# Mutating a nanobody against PurS

The target is phosphoribosylformylglycinamidine synthase subunit PurS: MAINGKTRAMKARVTVTLKNGVLDPQGKAIEGALGALGFDGINGVRQGKVFDVELSDRDAAKAREELTAMCEKLLANTVIENYAIEIL

The starting nanobody, numbered sequentially along its chain, is: QVQLVESGGGSVQAGGSLRLSCAASGSISSLAAMAWFRQAPGKGREGVAVIGIKTYYADAVKGRFTISQDNAKNTLYLQMNSLKPEDTAMYYCAAASTYYSNRDPFSISIYDYWGQGTQVTVSS

This is the structural model for those sequences.
């Protein structure tokens, strides 16, 4: 458990990205489109998702546990995706 | 911003004990993890212990060192027992604002904030 602090409404940012080696056809299509628009030197594009999560006030350690569970159960497909959680 | 200040270092005979402290200030309620690292002369900085969602210890210190925190004082501790000469190093407190599902908790690059360090010297 990290630092204890709360008493206010909480905001968190969850960033979800594909694991290395996982195919990203939409990212590949975007890479090609950028080239067609005249941007050279593009060596790859990979998409991700960002979720800004607003939580009612609670203990920060509990919030981190819940956010991790939200990622594992819904926000990320942990077979093919990684996630990062930052409490704002 | 987070500021970290270590204290409690010193010299001790092998088999002795020391307790390191790290006072944290600033936006500490949002931190995902805190950790102790150490660096011996001529060696790289290595992880010692991490406290966050889970607690981790380097193999070399398991059973001898205990990481803990006092929420009321915003202070991280490292209780070091059964000290050995190879524990001699500069010890650093570190903190991370972001939890990464794919990163080794001992990876230096995930820690955003660092103290100046406190020297621990263990003589035989």
């Amino acid at each position: 458990m990290a630092i204890n602090g709360k008493t206010r409404a909480m905001k968190a940012r969850v960033t979800v990205t594909l694991k290395n080696g996982v195919l990203d056809p939409q990212g590949k299509a975007i890479e090609g489109a950028l080239g067609a628009l005249g941007f050279d030197g593009i060596n790859g594009v990979r998409q991700g998702k960002v979720f800004d999560v607003e939580l009612s006030d609670r203990d920060a350690a509990k919030a981190r546990e819940e956010l991790t569970a939200m990622c594992e159960k819904l926000l990320a497909n942990t077979v093919i995706e990684n996630y990062a959680i930052e409490i704002l | 911003q987070v500021q970290l200040v270590e204290s409690g270092g010193g010299s001790v005979q092998a088999g002795g004990s020391l307790r390191l402290s790290c006072a944290a200030s600033g936006s500490i309620s949002s931190l995902a993890a805190m950790a102790w690292f150490r660096q011996a002369p001529g060696k790289g900085r290595e992880g010692v212990a991490v406290i966050g969602i889970k607690t981790y210890y380097a193999d070399a210190v398991k059973g001898r060192f205990t990481i803990s925190q006092d929420n009321a004082k915003n202070t991280l501790y490292l209780q070091m027992n059964s000290l050995k000469p190879e524990d001699t190093a500069m010890y650093y407190c570190a903190a991370a604002s972001t939890y990464y599902s794919n990163r080794d908790p001992f990876s230096i690059s995930i820690y955003d904030y660092w103290g100046q360090g406190t020297q621990v010297t263990v003589s035989s």

Every structure and binding verdict here comes from computation, not experiment.

## Valine in place of Tyr99

The binder's Tyr99, in CDR3, packs against target Tyr83 and Ile85 and hydrogen-bonds to Ile85, backbone to backbone. If we put valine there, do we lose affinity?

Result: Yes, predicted affinity falls, and the starting design remains the current lead. The variant has no reliable pose. Valine is probably too short to replace the ring's packing.

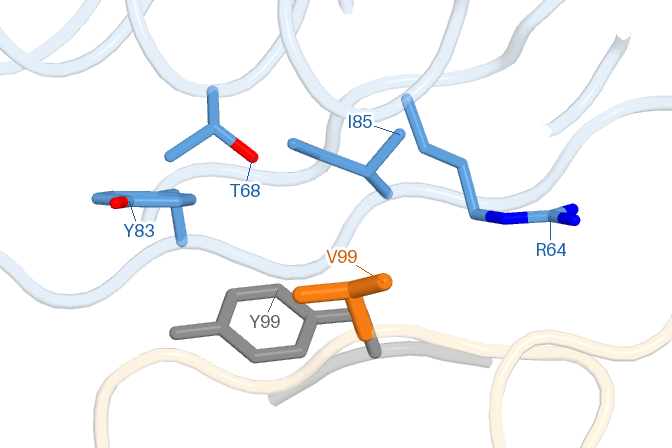
Valine in place of Tyr99 near target Tyr83 and Ile85, with the old side chain gray, the new one orange and target residues blue. Throughout, dashed lines are the polar contacts of just the one model drawn; the description keeps to bonds found in a majority of the models.

## Arginine in place of Ser30

Ser30, in CDR1, rests against the target's Ile87. Is arginine here a gain-of-affinity mutation?

Result: Yes, predicted affinity improves, making this the current lead. The pose shifts, and Arg30 packs on Ile87 while its backbone hydrogen-bonds to target Arg64. A longer side chain may cover the hydrophobic isoleucine better, though the shift itself could contribute.

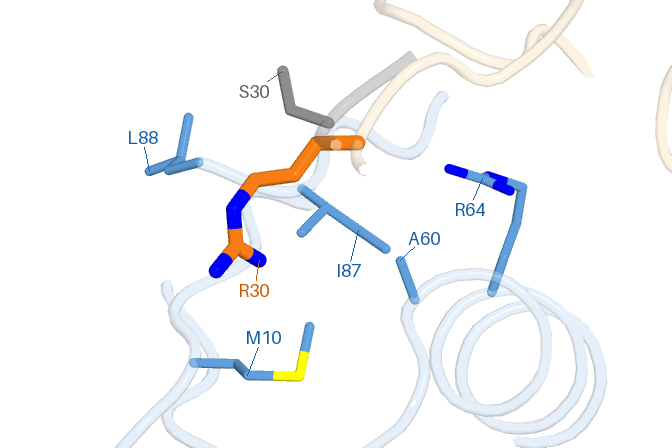
Arginine in place of Ser30, with target Arg64, Ile87 and Leu88.

## Asparagine in place of Tyr100

Tyr100, in CDR3, lies against the target's Ala84. Suppose we introduce asparagine: what happens to binding?

Result: Predicted binding decreases sharply, so Tyr100 stays. No convincing pose emerges. A small polar amide is likely a poor substitute for a broad ring over alanine's methyl group.

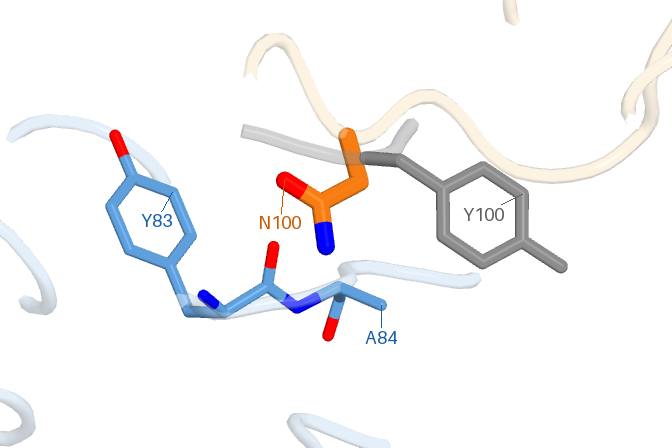
Asparagine in place of Tyr100, overlaid on the earlier design's pose beside target Tyr83 and Ala84.

## Serine in place of Thr98

Thr98, in CDR3, also packs on target Ala84. If we trim it to serine, do we lose affinity?

Result: Yes, computed affinity falls, and we keep threonine. Ser98 no longer packs on Ala84 and only grazes target Ile85 and Glu86. Threonine's extra methyl group seems to supply useful packing.

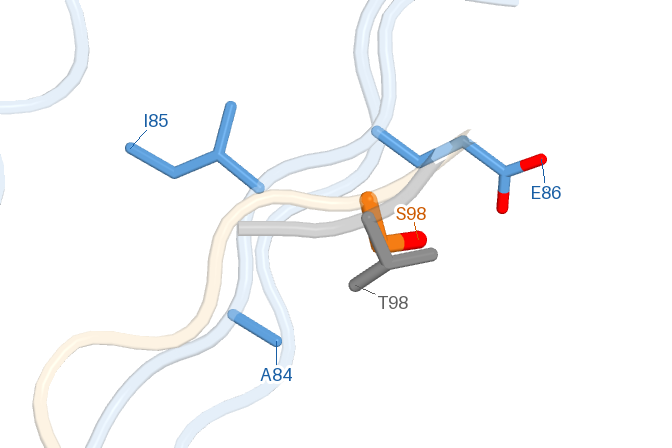
Serine in place of Thr98, with target Ala84, Ile85 and Glu86.

## Phenylalanine in place of Tyr100

Back at the binder's ring over target Ala84, does switching to phenylalanine gain affinity?

Result: No, predicted affinity is essentially unchanged, and the current lead keeps tyrosine. Phe100 packs on Ala84 too, suggesting that the ring matters and the hydroxyl is dispensable.

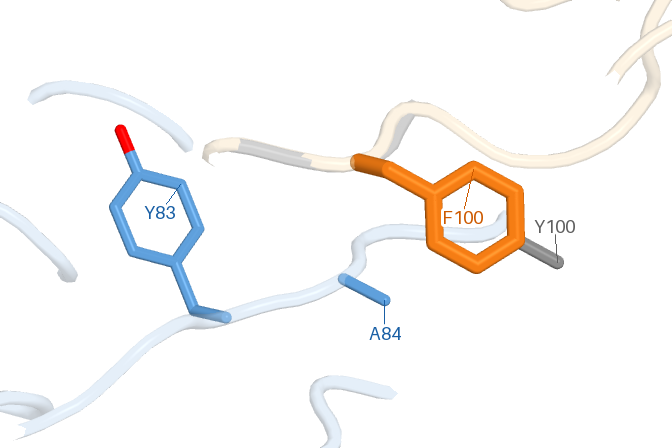
Phenylalanine in place of Tyr100, with target Tyr83 and Ala84.

## Threonine in place of Ser101

Ser101, in CDR3, packs on target Tyr83 and hydrogen-bonds to that residue's backbone through both its own backbone and its side chain. What happens to binding with threonine?

Result: Modelled binding drops steeply, and serine stays. The variant cannot be placed with confidence. Threonine retains a hydroxyl, but its added methyl may crowd this close approach between the chains.

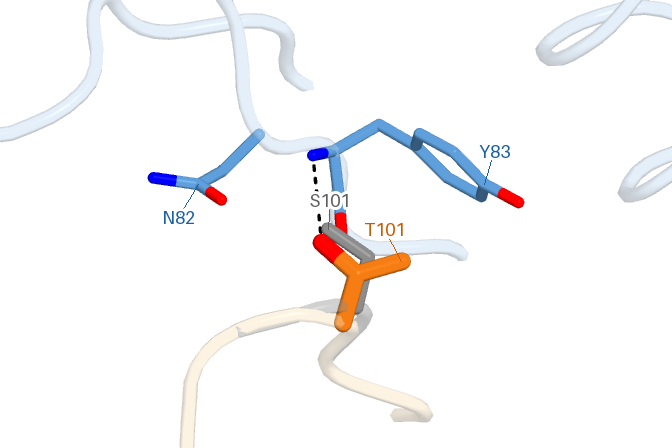
Threonine in place of Ser101, with target Asn82 and Tyr83.

## Threonine in place of Tyr100

If threonine replaces the binder's tyrosine against target Ala84, do we lose affinity?

Result: Yes, predicted affinity falls a long way, and the mutation is dropped. As with asparagine, there is no dependable pose. A methyl and a hydroxyl apparently cannot stand in for an aromatic face.

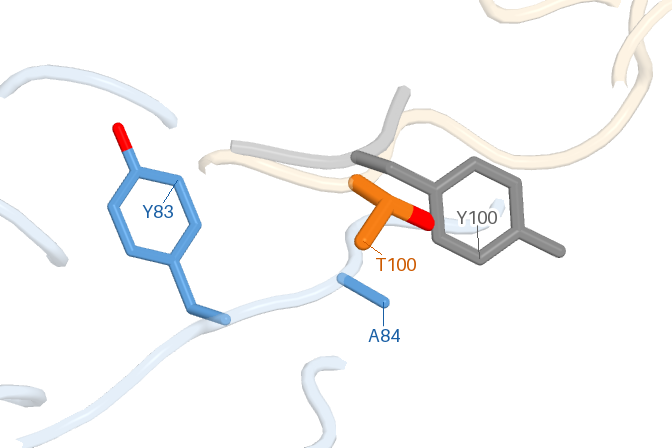
Threonine in place of Tyr100, with target Tyr83 and Ala84.

## Glycine in place of Ala32, threonine in place of Tyr99, serine in place of Asn102

Ala32, in CDR1, packs on target Arg64. In CDR3, Tyr99 contacts Tyr83 and Ile85, and Asn102 rests on Asn82. Do these mutations together gain affinity?

Result: No, they greatly reduce predicted affinity, and none is kept. The pose is uncertain. Each side chain shrinks, plausibly costing packing, but we cannot apportion the blame.

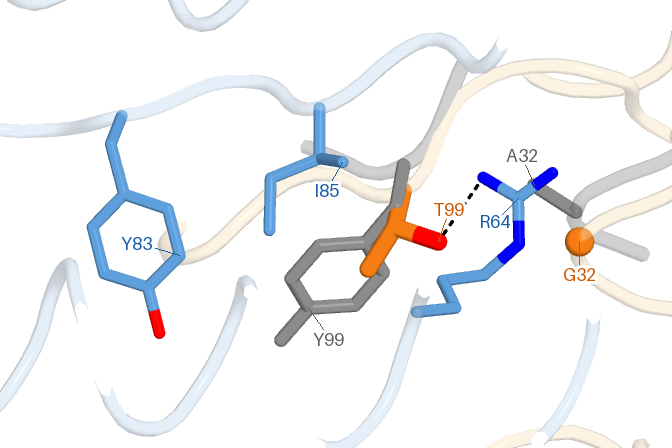
Threonine in place of Tyr99 and glycine in place of Ala32, with target Arg64, Tyr83 and Ile85.

## Phenylalanine in place of Leu31

Leu31, in CDR1, hydrogen-bonds through its backbone to target Arg64. Say we introduce phenylalanine: what happens to binding?

Result: Predicted binding increases, and Phe31 joins the current lead. It makes the same backbone bond, so its contacts do not explain the gain. The ring might help shape the loop.

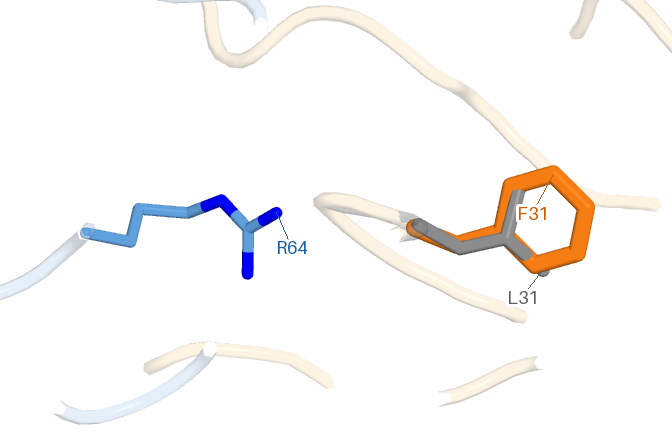
Phenylalanine in place of Leu31, with target Arg64.

## Lysine in place of Ser97

Ser97, in CDR3, only brushes target Ile85, Glu86 and Ile87. If we lengthen it to lysine, do we lose affinity?

Result: No, we gain predicted affinity, and Lys97 is carried forward. It packs on Glu86, where its reach and positive charge probably suit the acidic side chain, although no salt bridge appears. In CDR1, Ser29 gains a backbone hydrogen bond to target Arg64 and Arg30 regains packing on Ile87, while Ala32 stops packing on Arg64.

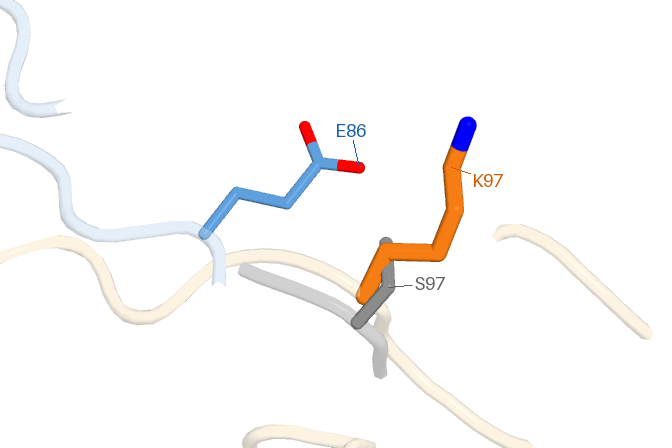
Lysine in place of Ser97, with target Glu86.

## Aspartate in place of Asn102

The binder's Asn102 sits against target Asn82. Is aspartate a gain-of-affinity mutation?

Result: No, computed affinity is about the same, so asparagine stays. Asp102 keeps the packing and adds a hydrogen bond to Asn82. The cost of drawing a charge out of water may cancel that bond's benefit.

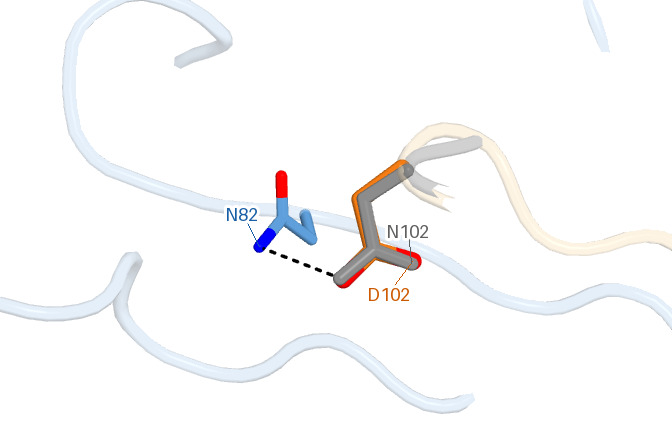
Aspartate in place of Asn102, with target Asn82.

## Glutamine in place of Arg30, aspartate in place of Ala32, arginine in place of Tyr99

The binder's Arg30 now packs on target Ile87 and hydrogen-bonds to the backbone of Leu88. Ala32 skims Arg64, and Tyr99 holds Tyr83 and Ile85. What happens to binding if all three change?

Result: Predicted binding decreases heavily, and the current lead stands. No trustworthy pose is found. Losing the ring at 99 is one possible cause, but this variant cannot separate the mutations.

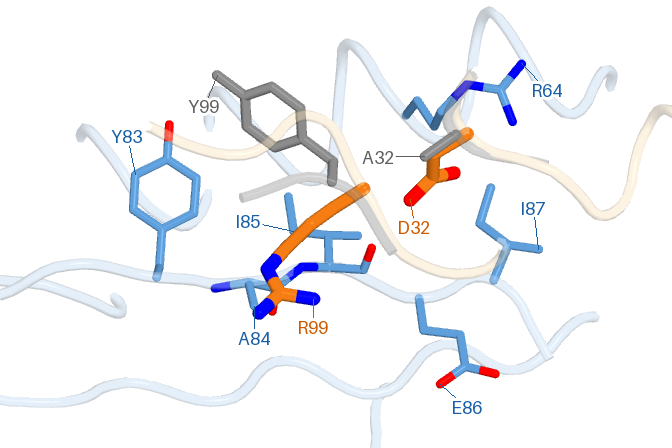
Arginine in place of Tyr99 and aspartate in place of Ala32, overlaid on the earlier design's pose near target Arg64, Tyr83 and Ile85.

## Valine in place of Tyr99, revisited

The current lead now carries Arg30, Phe31 and Lys97, with Tyr99 still against target Tyr83 and Ile85. If we try valine in this setting, do we lose affinity?

Result: Yes, predicted affinity falls sharply, and tyrosine stays. Val99 keeps the backbone bond to Ile85 but packs on target Arg64 instead of Tyr83 and Ile85. Lys97 even gains a salt bridge to Glu86. Apparently none of this makes up for the ring's packing.

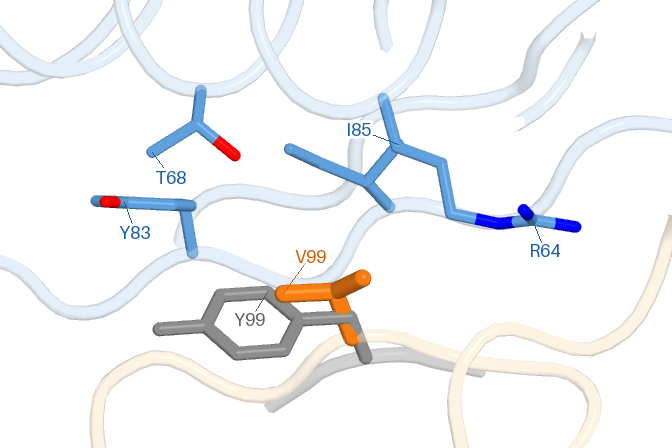
Valine in place of Tyr99, with target Arg64, Thr68, Tyr83 and Ile85.

## Lysine in place of Tyr100

The binder's Tyr100 still covers target Ala84. Does the long side chain of lysine gain affinity here?

Result: No, it reduces modelled affinity greatly and is set aside. Lys100 makes only glancing contact with Tyr83 and Ala84, and the binder's Asn102 trades its packing on Asn82 for a hydrogen bond. Length alone seems no substitute for a flat ring.

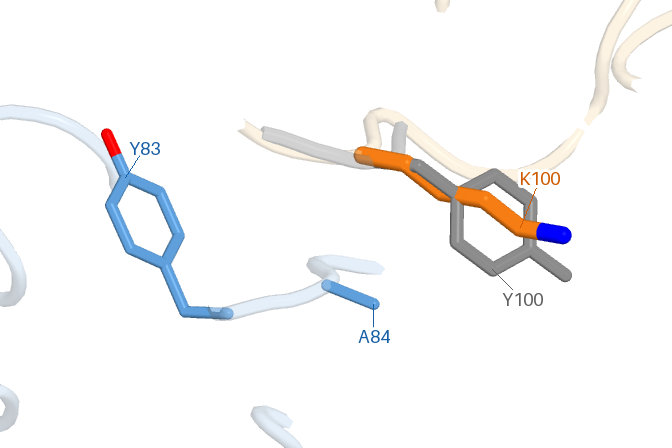
Lysine in place of Tyr100, with target Tyr83 and Ala84.

## Lysine in place of Arg30, glutamine in place of Ile53, aspartate in place of Ser107

The binder's Arg30 contacts target Ile87 and the Leu88 backbone. Ile53, in CDR2, hardly reaches Thr68, and Ser107, in CDR3, has no lasting target contact. What happens to binding with these mutations combined?

Result: Predicted binding increases, and all three enter the current lead. Lys30 keeps arginine's contacts, adds packing on Leu88 and bonds through its backbone to Arg64, while Ser29 loses its bond to that arginine. Gln53 packs on Arg64 and hydrogen-bonds to Thr68, which isoleucine's side chain cannot do. Asp107 still has no stable contact. The additions at 30 and 53 are plausible contributors, but neither is isolated.

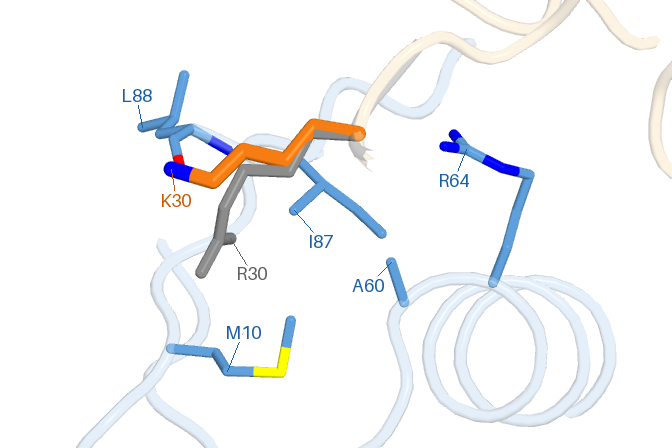
Lysine in place of Arg30, with target Arg64, Ile87 and Leu88.

## Valine in place of Lys97, phenylalanine in place of Tyr99, aspartate in place of Tyr100

In CDR3, Lys97 packs on target Glu86, Tyr99 on Tyr83 and Tyr100 on Ala84, and Tyr99 retains its backbone bond to Ile85. If we replace all three, do we lose affinity?

Result: Yes, predicted affinity plunges, and none is adopted. The variant lacks a credible pose. Aspartate at 100 is a suspect, given the other nonaromatic residues tried there, but the effects cannot be disentangled.

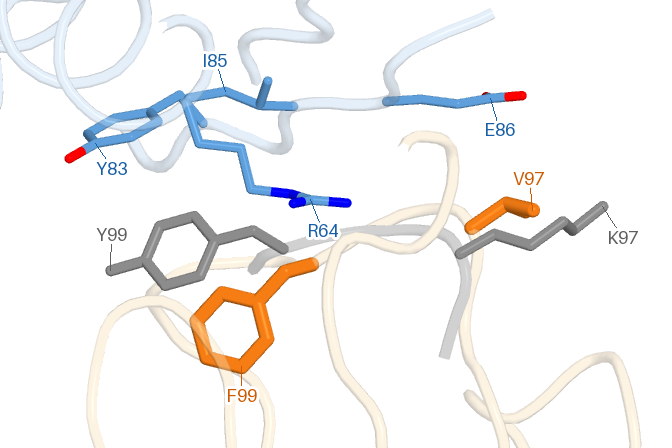
Phenylalanine in place of Tyr99 and valine in place of Lys97, with target Tyr83, Ile85 and Glu86.

## Arginine in place of Tyr99

The binder's Tyr99 leans on target Tyr83 and pairs with the Ile85 backbone. Is arginine, on its own, a gain-of-affinity mutation?

Result: No, it reduces predicted affinity, so Tyr99 remains. Arg99 keeps the backbone bond, forms a salt bridge with target Glu65, hydrogen-bonds to Thr68 and packs on Arg64. The binder's Gln53 leaves Arg64 to pack and hydrogen-bond with Glu65, and Lys97 forms a salt bridge with Glu86. These additions are probably outweighed by losing Tyr83 packing and placing a positive charge beside Arg64.

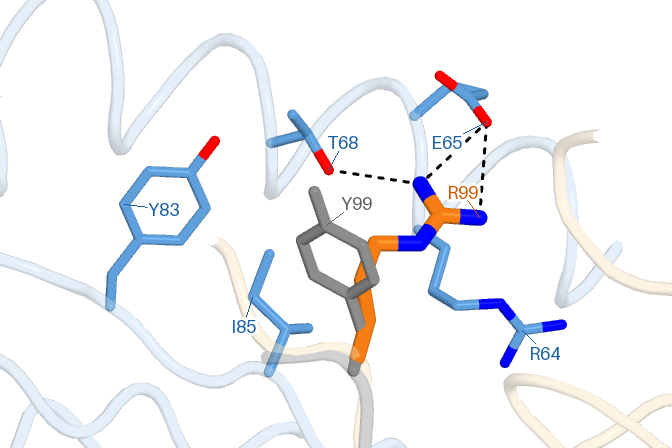
Arginine in place of Tyr99, with target Arg64, Glu65, Thr68, Tyr83 and Ile85.

## Tyrosine in place of Lys30

The binder's Lys30 packs on target Ile87 and Leu88 and hydrogen-bonds with Arg64 and the Leu88 backbone. Suppose we introduce tyrosine: what happens to binding?

Result: Predicted binding stays roughly level, and lysine is retained. Tyr30 keeps the Ile87 packing and the backbone bond to Arg64, exchanging Leu88 for packing on target Met10 and Ala60. Positive charge therefore seems optional here.

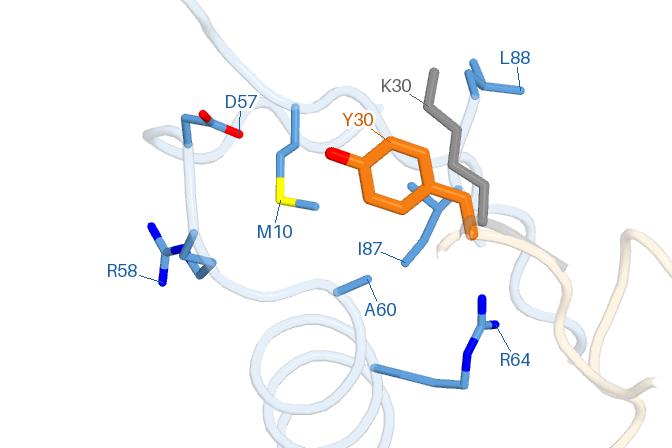
Tyrosine in place of Lys30, with target Met10, Ala60, Arg64, Ile87 and Leu88.

## What PurS wants from a binder

The best design overall carries Lys30, Phe31, Gln53, Lys97 and Asp107. It has a confidently modelled interface and is predicted to bind far better than the starting nanobody.

Its sequence is: QVQLVESGGGSVQAGGSLRLSCAASGSISKFAAMAWFRQAPGKGREGVAVIGQKTYYADAVKGRFTISQDNAKNTLYLQMNSLKPEDTAMYYCAAAKTYYSNRDPFDISIYDYWGQGTQVTVSS

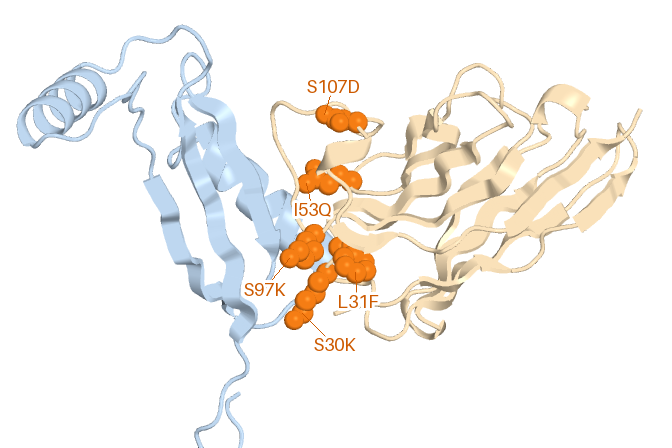
The final complex, with the target pale blue, the binder pale orange and side chains that differ from the start as orange spheres.

The predictions favor a CDR3 laid along the target strand from Asn82 to Glu86, secured by backbone hydrogen bonds from binder positions 99 and 101. They prefer tyrosine at 99 against Tyr83, threonine at 98 and an aromatic ring at 100 against Ala84, and a small serine at 101. Lysine suits 97 beside Glu86, while 102 accepts asparagine or aspartate against Asn82.

Around that core, they favor a large side chain at binder position 30 over target Ile87, phenylalanine at 31, and CDR1 backbone bonds to Arg64. Glutamine at 53 reaches Arg64 and Thr68 on the target helix, though its benefit, like that of Asp107, is untested alone.

The changes to avoid are replacing the rings at 99 or 100 with nonaromatic side chains, trimming Thr98, branching Ser101 and probably bringing positive charge close to target Arg64. In these models, extra hydrogen bonds and salt bridges do not compensate for lost aromatic packing.